Mutating a minibinder against a CesD/SycD/LcrH family chaperone

The binder covered a largely helical surface, mixing nonpolar and charged side chains, on a CesD/SycD/LcrH family type III secretion system chaperone from Comamonadaceae. All complexes described here were modelled, and their binding outcomes were predicted rather than measured.

Target sequence: MTQAATSRTQSVAGNDFAQAYFSGVGQLEASRRFTAEQLEVIYAMGYADMNQRKWDSALRIFSFLALYGATRRHYLAGLATCLQMLGRWDEAIDIWSLILTLFDDSLEPMLQIVYCYLSAGRRELAVTRLQQLDQALGAQDALKLRVTALLEQLETAGK

Starting binder, a 64-residue design with three helices: SESLFARMSKDEVEKLKEQGAMDISGLSNEEIVELKKNADEEDKQRIILGVLIKLRILLQKFFQ

The predicted pose of the binder on its target:
């Protein structure tokens, strides 16, 4: 037995602790007061508030879900979107960046960060991040057309 | 004085530290992404735990 072997074996099975946060088991003890079904209803309420452009109300709901629900992309994306629509762009960028680190299956948060930079008037940073996104995307990625179109748009607007 | 949520969030942060969370508090968002990209599997797991700590701290701001 060794520390390295234990660490490597524990890393495969040891992801149980981190996975608890993604499955909802490792949530705050107070979250046991809400069933998965109740959390789904609360999520639908937050989504409805977003559709009605009630960003402050939606922000409170998604903050609750992020704290009590599983660490899920939809909850964090709703939070980041509300911050973005409220003009709290640095805070939105922080959440989108955390989503990128936590979830490897989509680069959509990078595009949202670009939109945050553009909204904040930080065009140079937006173009830099958009170029990085373009380089990271495969040719078949659903985002590729949107990214290419946006780059073209920003290049012509610069004229 | 602290809300139940804030006290329980502190407990979760301590549990994450006990599990070996990396201290990423001095890193920018871009530095964290690059750190995870270049990390081996053990360090990726420690970075993820550190990000969960950062998330918990950020969420507390929305309850104050």
């Amino acid at each position: 037995m060794t520390q390295a072997a234990t660490s490597r074996t524990q890393s495969v099975a040891g992801n149980d602790f981190a996975q608890a946060y993604f499955s909802g088991v490792g949530q705050l003890e107070a979250s046991r007061r809400f069933t998965a079904e109740q959390l789904e209803v609360i999520y639908a309420m937050g989504y409805a508030d977003m559709n009605q452009r009630k960003w402050d109300s939606a922000l409170r709901i998604f903050s609750f879900l992020a704290l009590y629900g599983a660490t899920r992309r939809h909850y964090l994306a709703g939070l980041a979107t509300c911050l973005q629509m409220l003009g709290r762009w640095d805070e939105a960028i922080d959440i989108w960046s955390l989503i990128l680190t936590l979830f490897d299956d989509s680069l959509e948060p990078m595009l949202q960060i670009v939109y945050c930079y553009l909204s904040a008037g930080r065009r140079e940073l937006a173009v830099t991040r958009l170029q990085q996104l373009d380089q990271a995307l495969g040719a078949q990625d659903a985002l590729k057309l949107r990214v290419t179109a946006l780059l073209e748009q920003l290049e012509t607007a610069g004229k | 004085s602290e809300s139940l949520f804030a006290r329980m969030s502190k407990d979760e942060v301590e549990k994450l530290k006990e599990q070996g969370a990396m201290d990423i508090s001095g890193l920018s968002n871009e530095e964290i992404v690059e750190l995870k990209k270049n990390a081996d599997e053990e360090d990726k797991q420690r970075i993820i735990l550190g990000v969960l700590i950062k998330l918990r701290i950020l969420l507390q701001k929305f309850f104050q």

Every mutation was made in the binder, starting from the best design so far, called the current lead.

1. Val51Glu pushed predicted binding far downward, and the starting design was kept. Val51, in the binder's third helix, had rested against the target's Leu98, Thr101 and Leu102. With glutamate, no reliable bound arrangement emerged, probably because a charge is costly to bury in so nonpolar a patch.

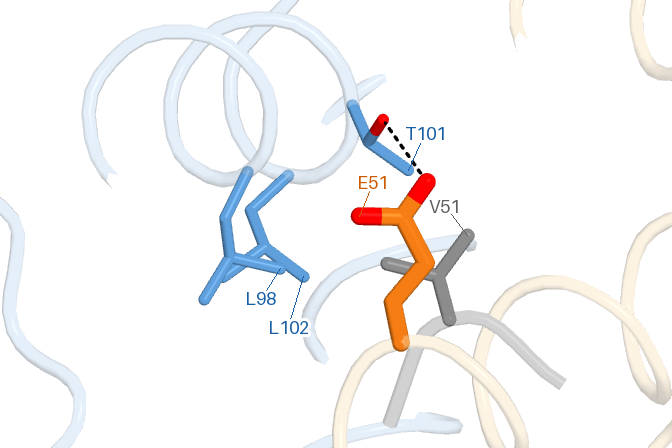
Val51Glu beside target Leu98, Thr101 and Leu102, with the old side chain gray, the new one orange and target residues blue. These views use one predicted model apiece and draw its polar contacts as dashes; the text goes by what most predictions agree on, which may be fewer bonds.

2. With Glu30Asp, the binder was predicted to hold the target more tightly, and this became the current lead. Both acids, in the second helix, formed a salt bridge with target Arg129, which the shorter aspartate may have made with less flexibility to lose. Binder Phe63 also gained contact with target Phe64.

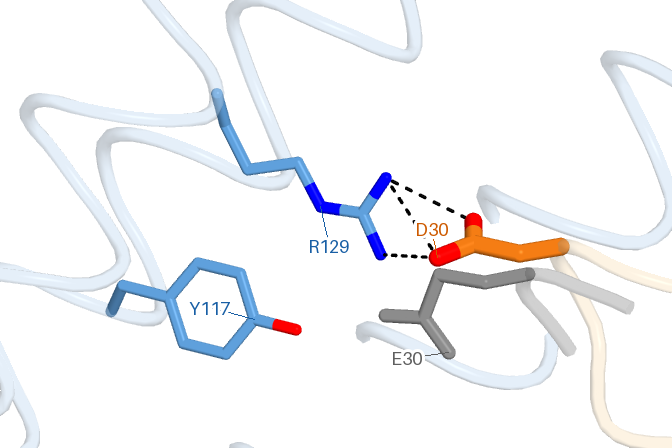
Glu30Asp with target Tyr117 and Arg129.

3. Glu12Ile, Asn29Ser and Val51Phe together were predicted to bind far worse than the current lead and were dropped. Position 12, in the first helix, lost its hydrogen bond to target Tyr21, and position 29 lost one to target Asp94. The bulkier Phe51 met target Asp94, Ser97 and Leu98 as the binder shifted. No single mutation could be blamed.

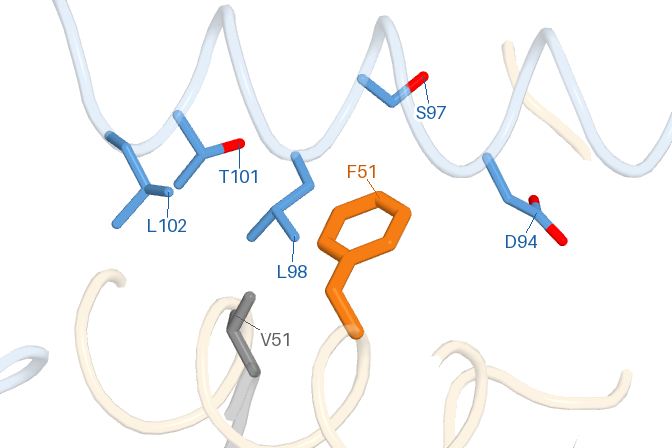
Val51Phe with target Asp94, Ser97, Leu98, Thr101 and Leu102.

4. By the model's reckoning, Asp30Tyr with Leu52Met made a much weaker binder, so the current lead stayed. Tyrosine gave up the salt bridge to target Arg129. Leu52 had lain against target Tyr21 and Thr71, whereas methionine only grazed Thr71 in a shifted complex.

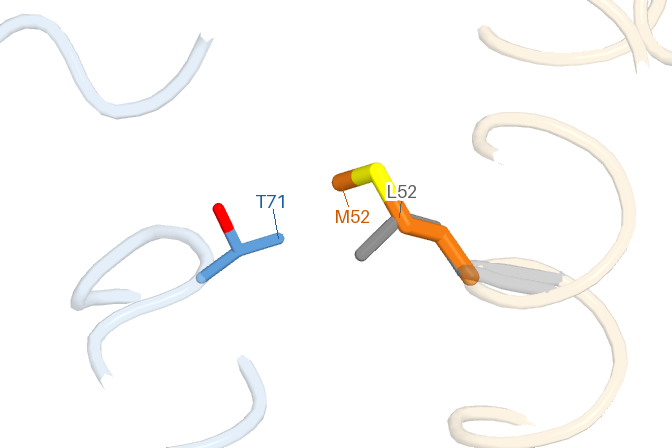
Leu52Met near target Thr71, with the old binder overlaid on the new pose.

5. Asp30Val and Ile48Leu sent predicted binding sharply down and were discarded. Valine could not pair with target Arg129, and position 48 traded packing on target Phe22 for a faint touch of Thr101 and Leu102. The binder moved, and its Asn29 lost the hydrogen bond to target Asp94.

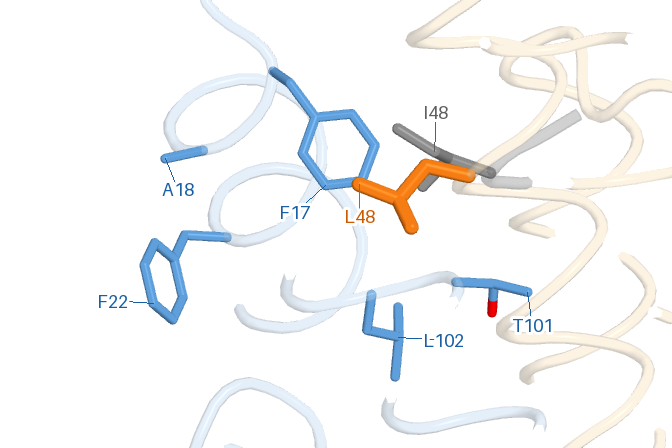
Ile48Leu with target Phe17, Ala18, Phe22, Thr101 and Leu102.

6. Once Val33Ile was introduced, the binder was expected to bind more loosely, and the current lead was retained. Valine had only brushed target Thr101, while isoleucine packed against both Leu100 and Thr101. However, the binder shifted and its Met8 left target Ala30, so the local gain may have cost fit elsewhere.

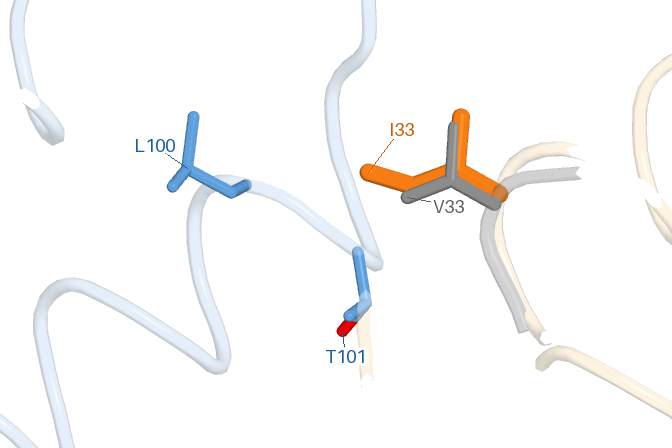
Val33Ile with target Leu100 and Thr101, the old binder overlaid on the new pose.

7. Asp30Tyr alone was judged worse in the prediction and was set aside. The bridge to target Arg129 vanished, tyrosine found no lasting partner, and binder Leu16 slid off target Phe17 and Tyr21. New packing around target Thr101 apparently did not compensate, suggesting that the charge pair mattered.

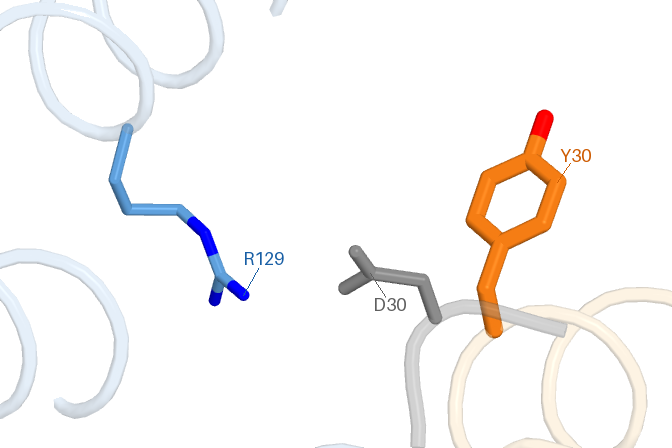
Asp30Tyr with target Arg129.

8. The model rated Ser9Phe, Glu12Asp and Val33Ile together a stronger binder, and all three entered the current lead. Asp12 gave up glutamate's hydrogen bond to target Tyr21 but bonded to the backbone of target Glu29 and Ala30, still packing on Leu28. Phe9 made no stable contact where serine had grazed target Leu67, and Ile33 met target Leu100. Because Val33Ile had lost on its own, the gain probably depended on the first-helix mutations and the repositioned binder.

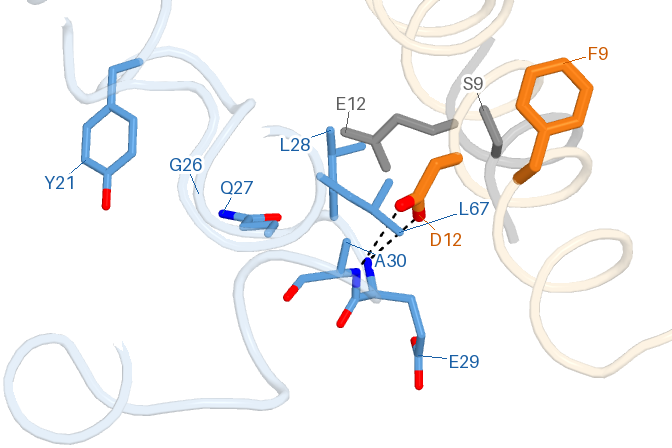
Glu12Asp and Ser9Phe with target Tyr21, Leu28, Glu29, Ala30 and Leu67.

9. Leu4Pro, Glu14Lys and Ile57Lys left predicted binding about where it was and were not kept. None of these positions held the target before or after, which may explain the tolerance of such different chemistry.

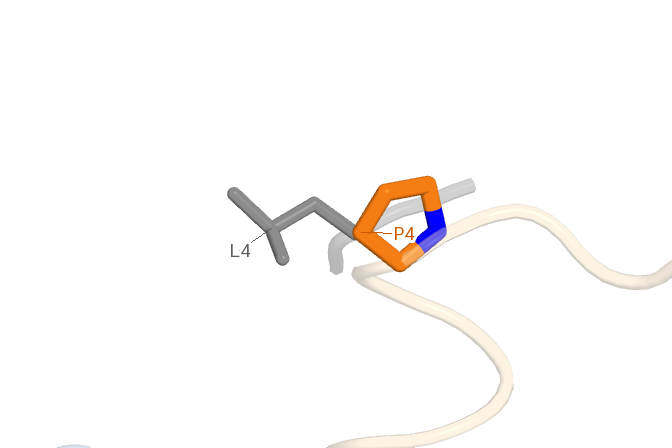
Leu4Pro, with no target residue close enough to be drawn.

10. Carrying Asp12Met and Asp30Asn, the binder was predicted to bind far more loosely, leaving the current lead in place. Met12 lay against target Leu67, abandoning the backbone hydrogen bonds to target Glu29 and Ala30. Asparagine resembles aspartate in size but lacks its charge, and it lost target Arg129. Either loss could have contributed.

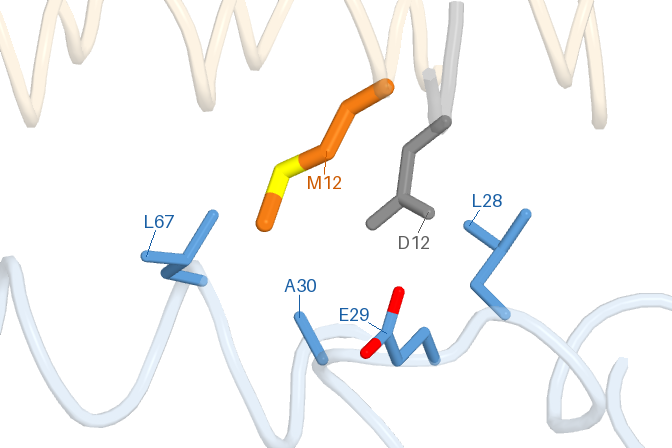
Asp12Met with target Leu28, Glu29, Ala30 and Leu67.

11. Ile53Val with Gln60Ser was predicted to bind better and became the current lead. Neither third-helix position had a lasting target contact before or after, so local contacts did not explain the gain. The binder did settle differently: its Lys44 gained a salt bridge with target Asp16, its Lys36 a hydrogen bond to target Thr101, and its Leu16 contact with target Gly24.

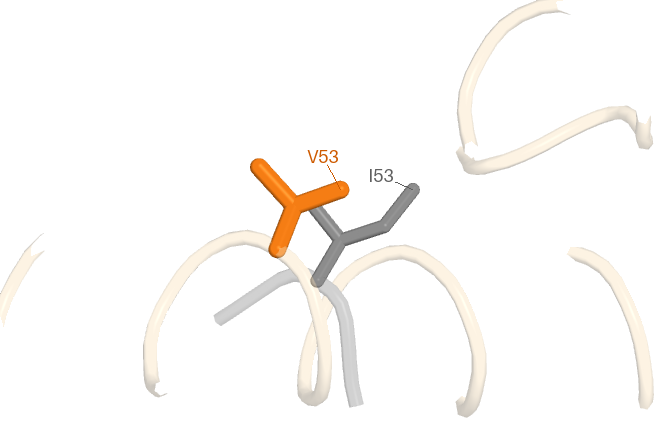
Ile53Val, with no target residue near enough to be drawn.

12. In the model, Phe9Tyr, Asn29Ala and Arg56Met gave a far weaker binder and were rejected. Phe9 had by now come to rest on target Leu67, a contact that tyrosine lost. Ala29 touched target Ser97 but could not hydrogen-bond to Asp94. Arg56 had packed on target Leu28 and bonded to the backbone of Leu67, whereas methionine, with no side-chain donor, merely skimmed Leu67.

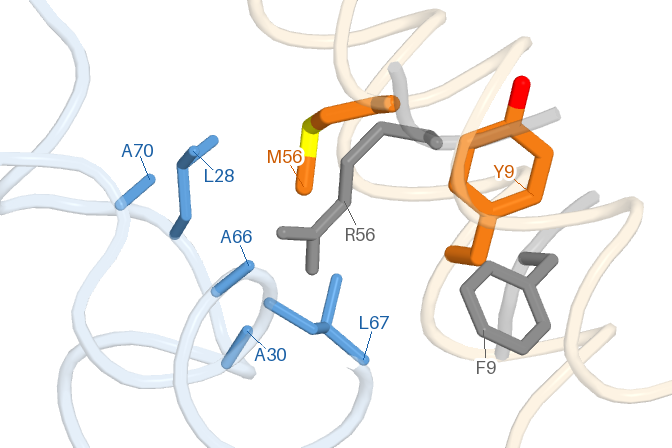
Arg56Met and Phe9Tyr with target Leu28, Ala30, Ala66, Leu67 and Ala70.

13. Lys36Gln drove predicted binding steeply downward and was not adopted. Both side chains packed on target Phe17, but glutamine lost the hydrogen bond to target Thr101. The binder shifted and shed several first-helix contacts, suggesting that lysine's reach or charge helped hold it in place.

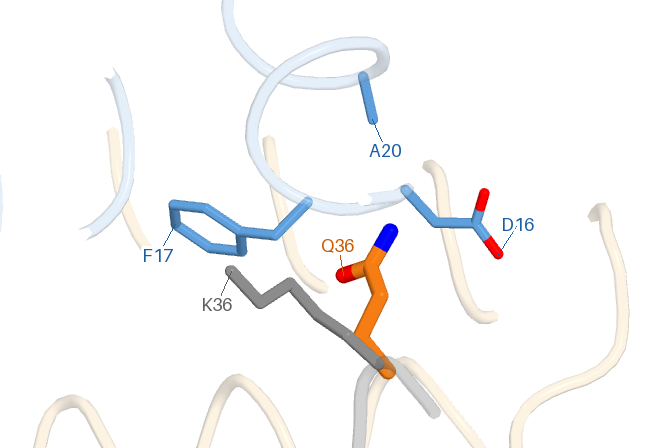
Lys36Gln with target Asp16, Phe17 and Ala20, the old binder overlaid on the new pose.

14. With Phe62Met, the binder was expected to hold less tightly, so phenylalanine stayed. Near the end of the third helix, the ring had packed against target Leu59, Ser63 and Arg88, while methionine packed only on target Leu83. A flexible chain probably filled this site less well than a flat ring.

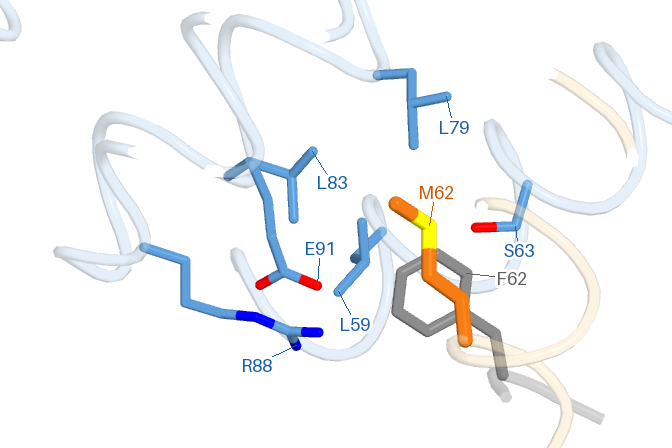
Phe62Met with target Leu59, Ser63, Leu83 and Arg88.

15. Asp12Glu, Glu41Met and Ile48Glu were judged far worse in the prediction and were abandoned. Position 12 still met target Leu28, and Met41 removed a negative charge from beside target Asp16. However, Glu48 lost isoleucine's packing on target Phe17, Ala20 and Tyr21. That was a plausible cause, though it was never tested alone.

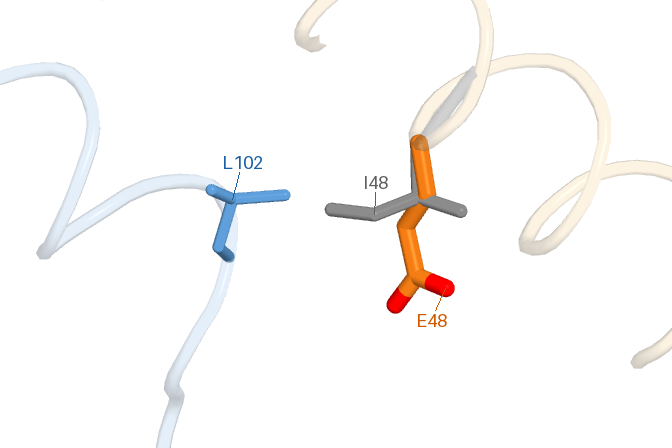
Ile48Glu near target Leu102, with the old binder overlaid on the new pose.

16. By the model's estimate, Asp12Ala, Leu52His and Leu55Met made a much weaker binder, and the current lead stood. Ala12 retained only a slight touch of target Leu28. His52 hydrogen-bonded to target Tyr21 but swapped leucine's contacts with Gly24 and Val25 for Ala70 and Leu102. Met55 packed on target Ala70, Leu76 and Leu98, where leucine had sat loosely. These gains may have been outweighed as the binder shifted and its Lys15 and Leu16 lost target contacts.

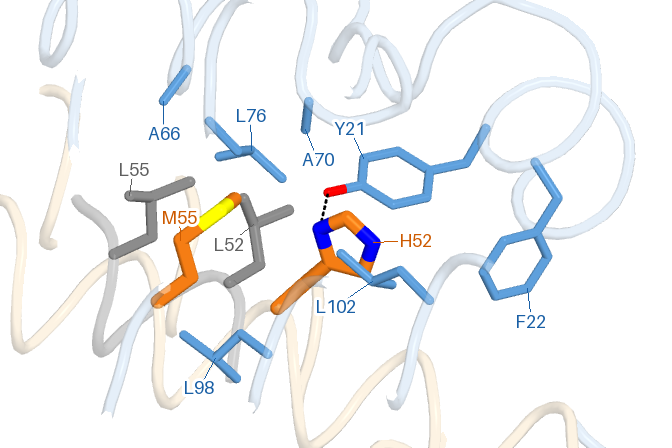
Leu52His and Leu55Met with target Tyr21, Ala70, Leu76, Leu98 and Leu102.

17. Phe62Tyr pushed predicted binding downward and was not kept. Tyrosine retained target Ser63, added Leu83 and hydrogen-bonded to Glu91, but left Leu59 and Arg88 as the binder moved. Methionine had lost the same two contacts, hinting that they were worth more than the new hydrogen bond.

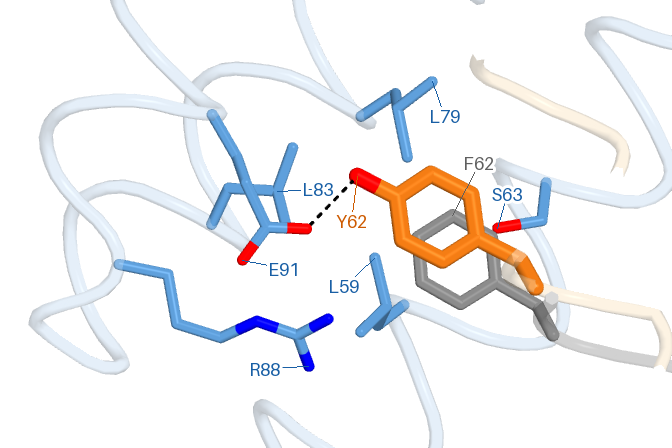
Phe62Tyr with target Leu59, Ser63, Leu83, Arg88 and Glu91.

The best design came from round 11 and carried Ser9Phe, Glu12Asp, Glu30Asp, Val33Ile, Ile53Val and Gln60Ser. It was predicted to bind far better than the start, with a confidently modelled interface.

Final sequence: SESLFARMFKDDVEKLKEQGAMDISGLSNDEIIELKKNADEEDKQRIILGVLVKLRILLSKFFQ

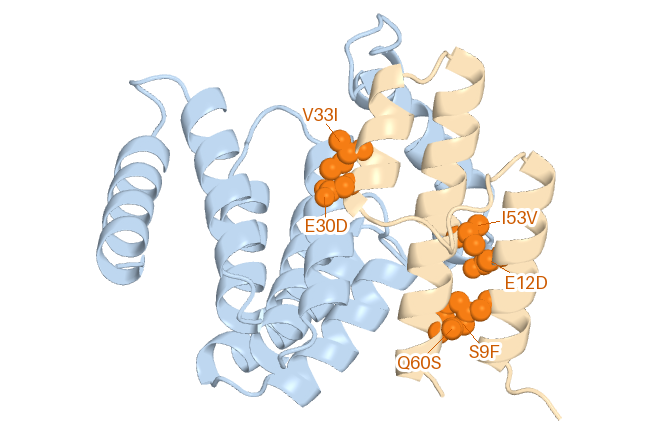
The whole final complex, with the target pale blue, the binder pale orange and side chains that differ from the start shown as orange spheres.

Overall, the predictions favored a nonpolar face on the binder's third helix. Ile48 and Leu52 covered the target from Phe17 to Val25, while binder Leu59, Phe62 and Phe63 gathered around target Ser63. Single mutations supported phenylalanine over methionine or tyrosine at binder position 62, and valine over glutamate at 51.

Around this face, the predictions favored specific polar partners: aspartate at binder position 30 for target Arg129, and lysine at 36 for target Thr101. Binder Asp12 against target Leu28, Asn29 bonding to target Asp94 and Arg56 bonding to the target Leu67 backbone also seemed worth keeping, though they were changed only in combinations. The predictions argued against putting acids on the nonpolar face, removing the charge at 30 or 36, and adding a local contact at the expense of the binder's overall fit.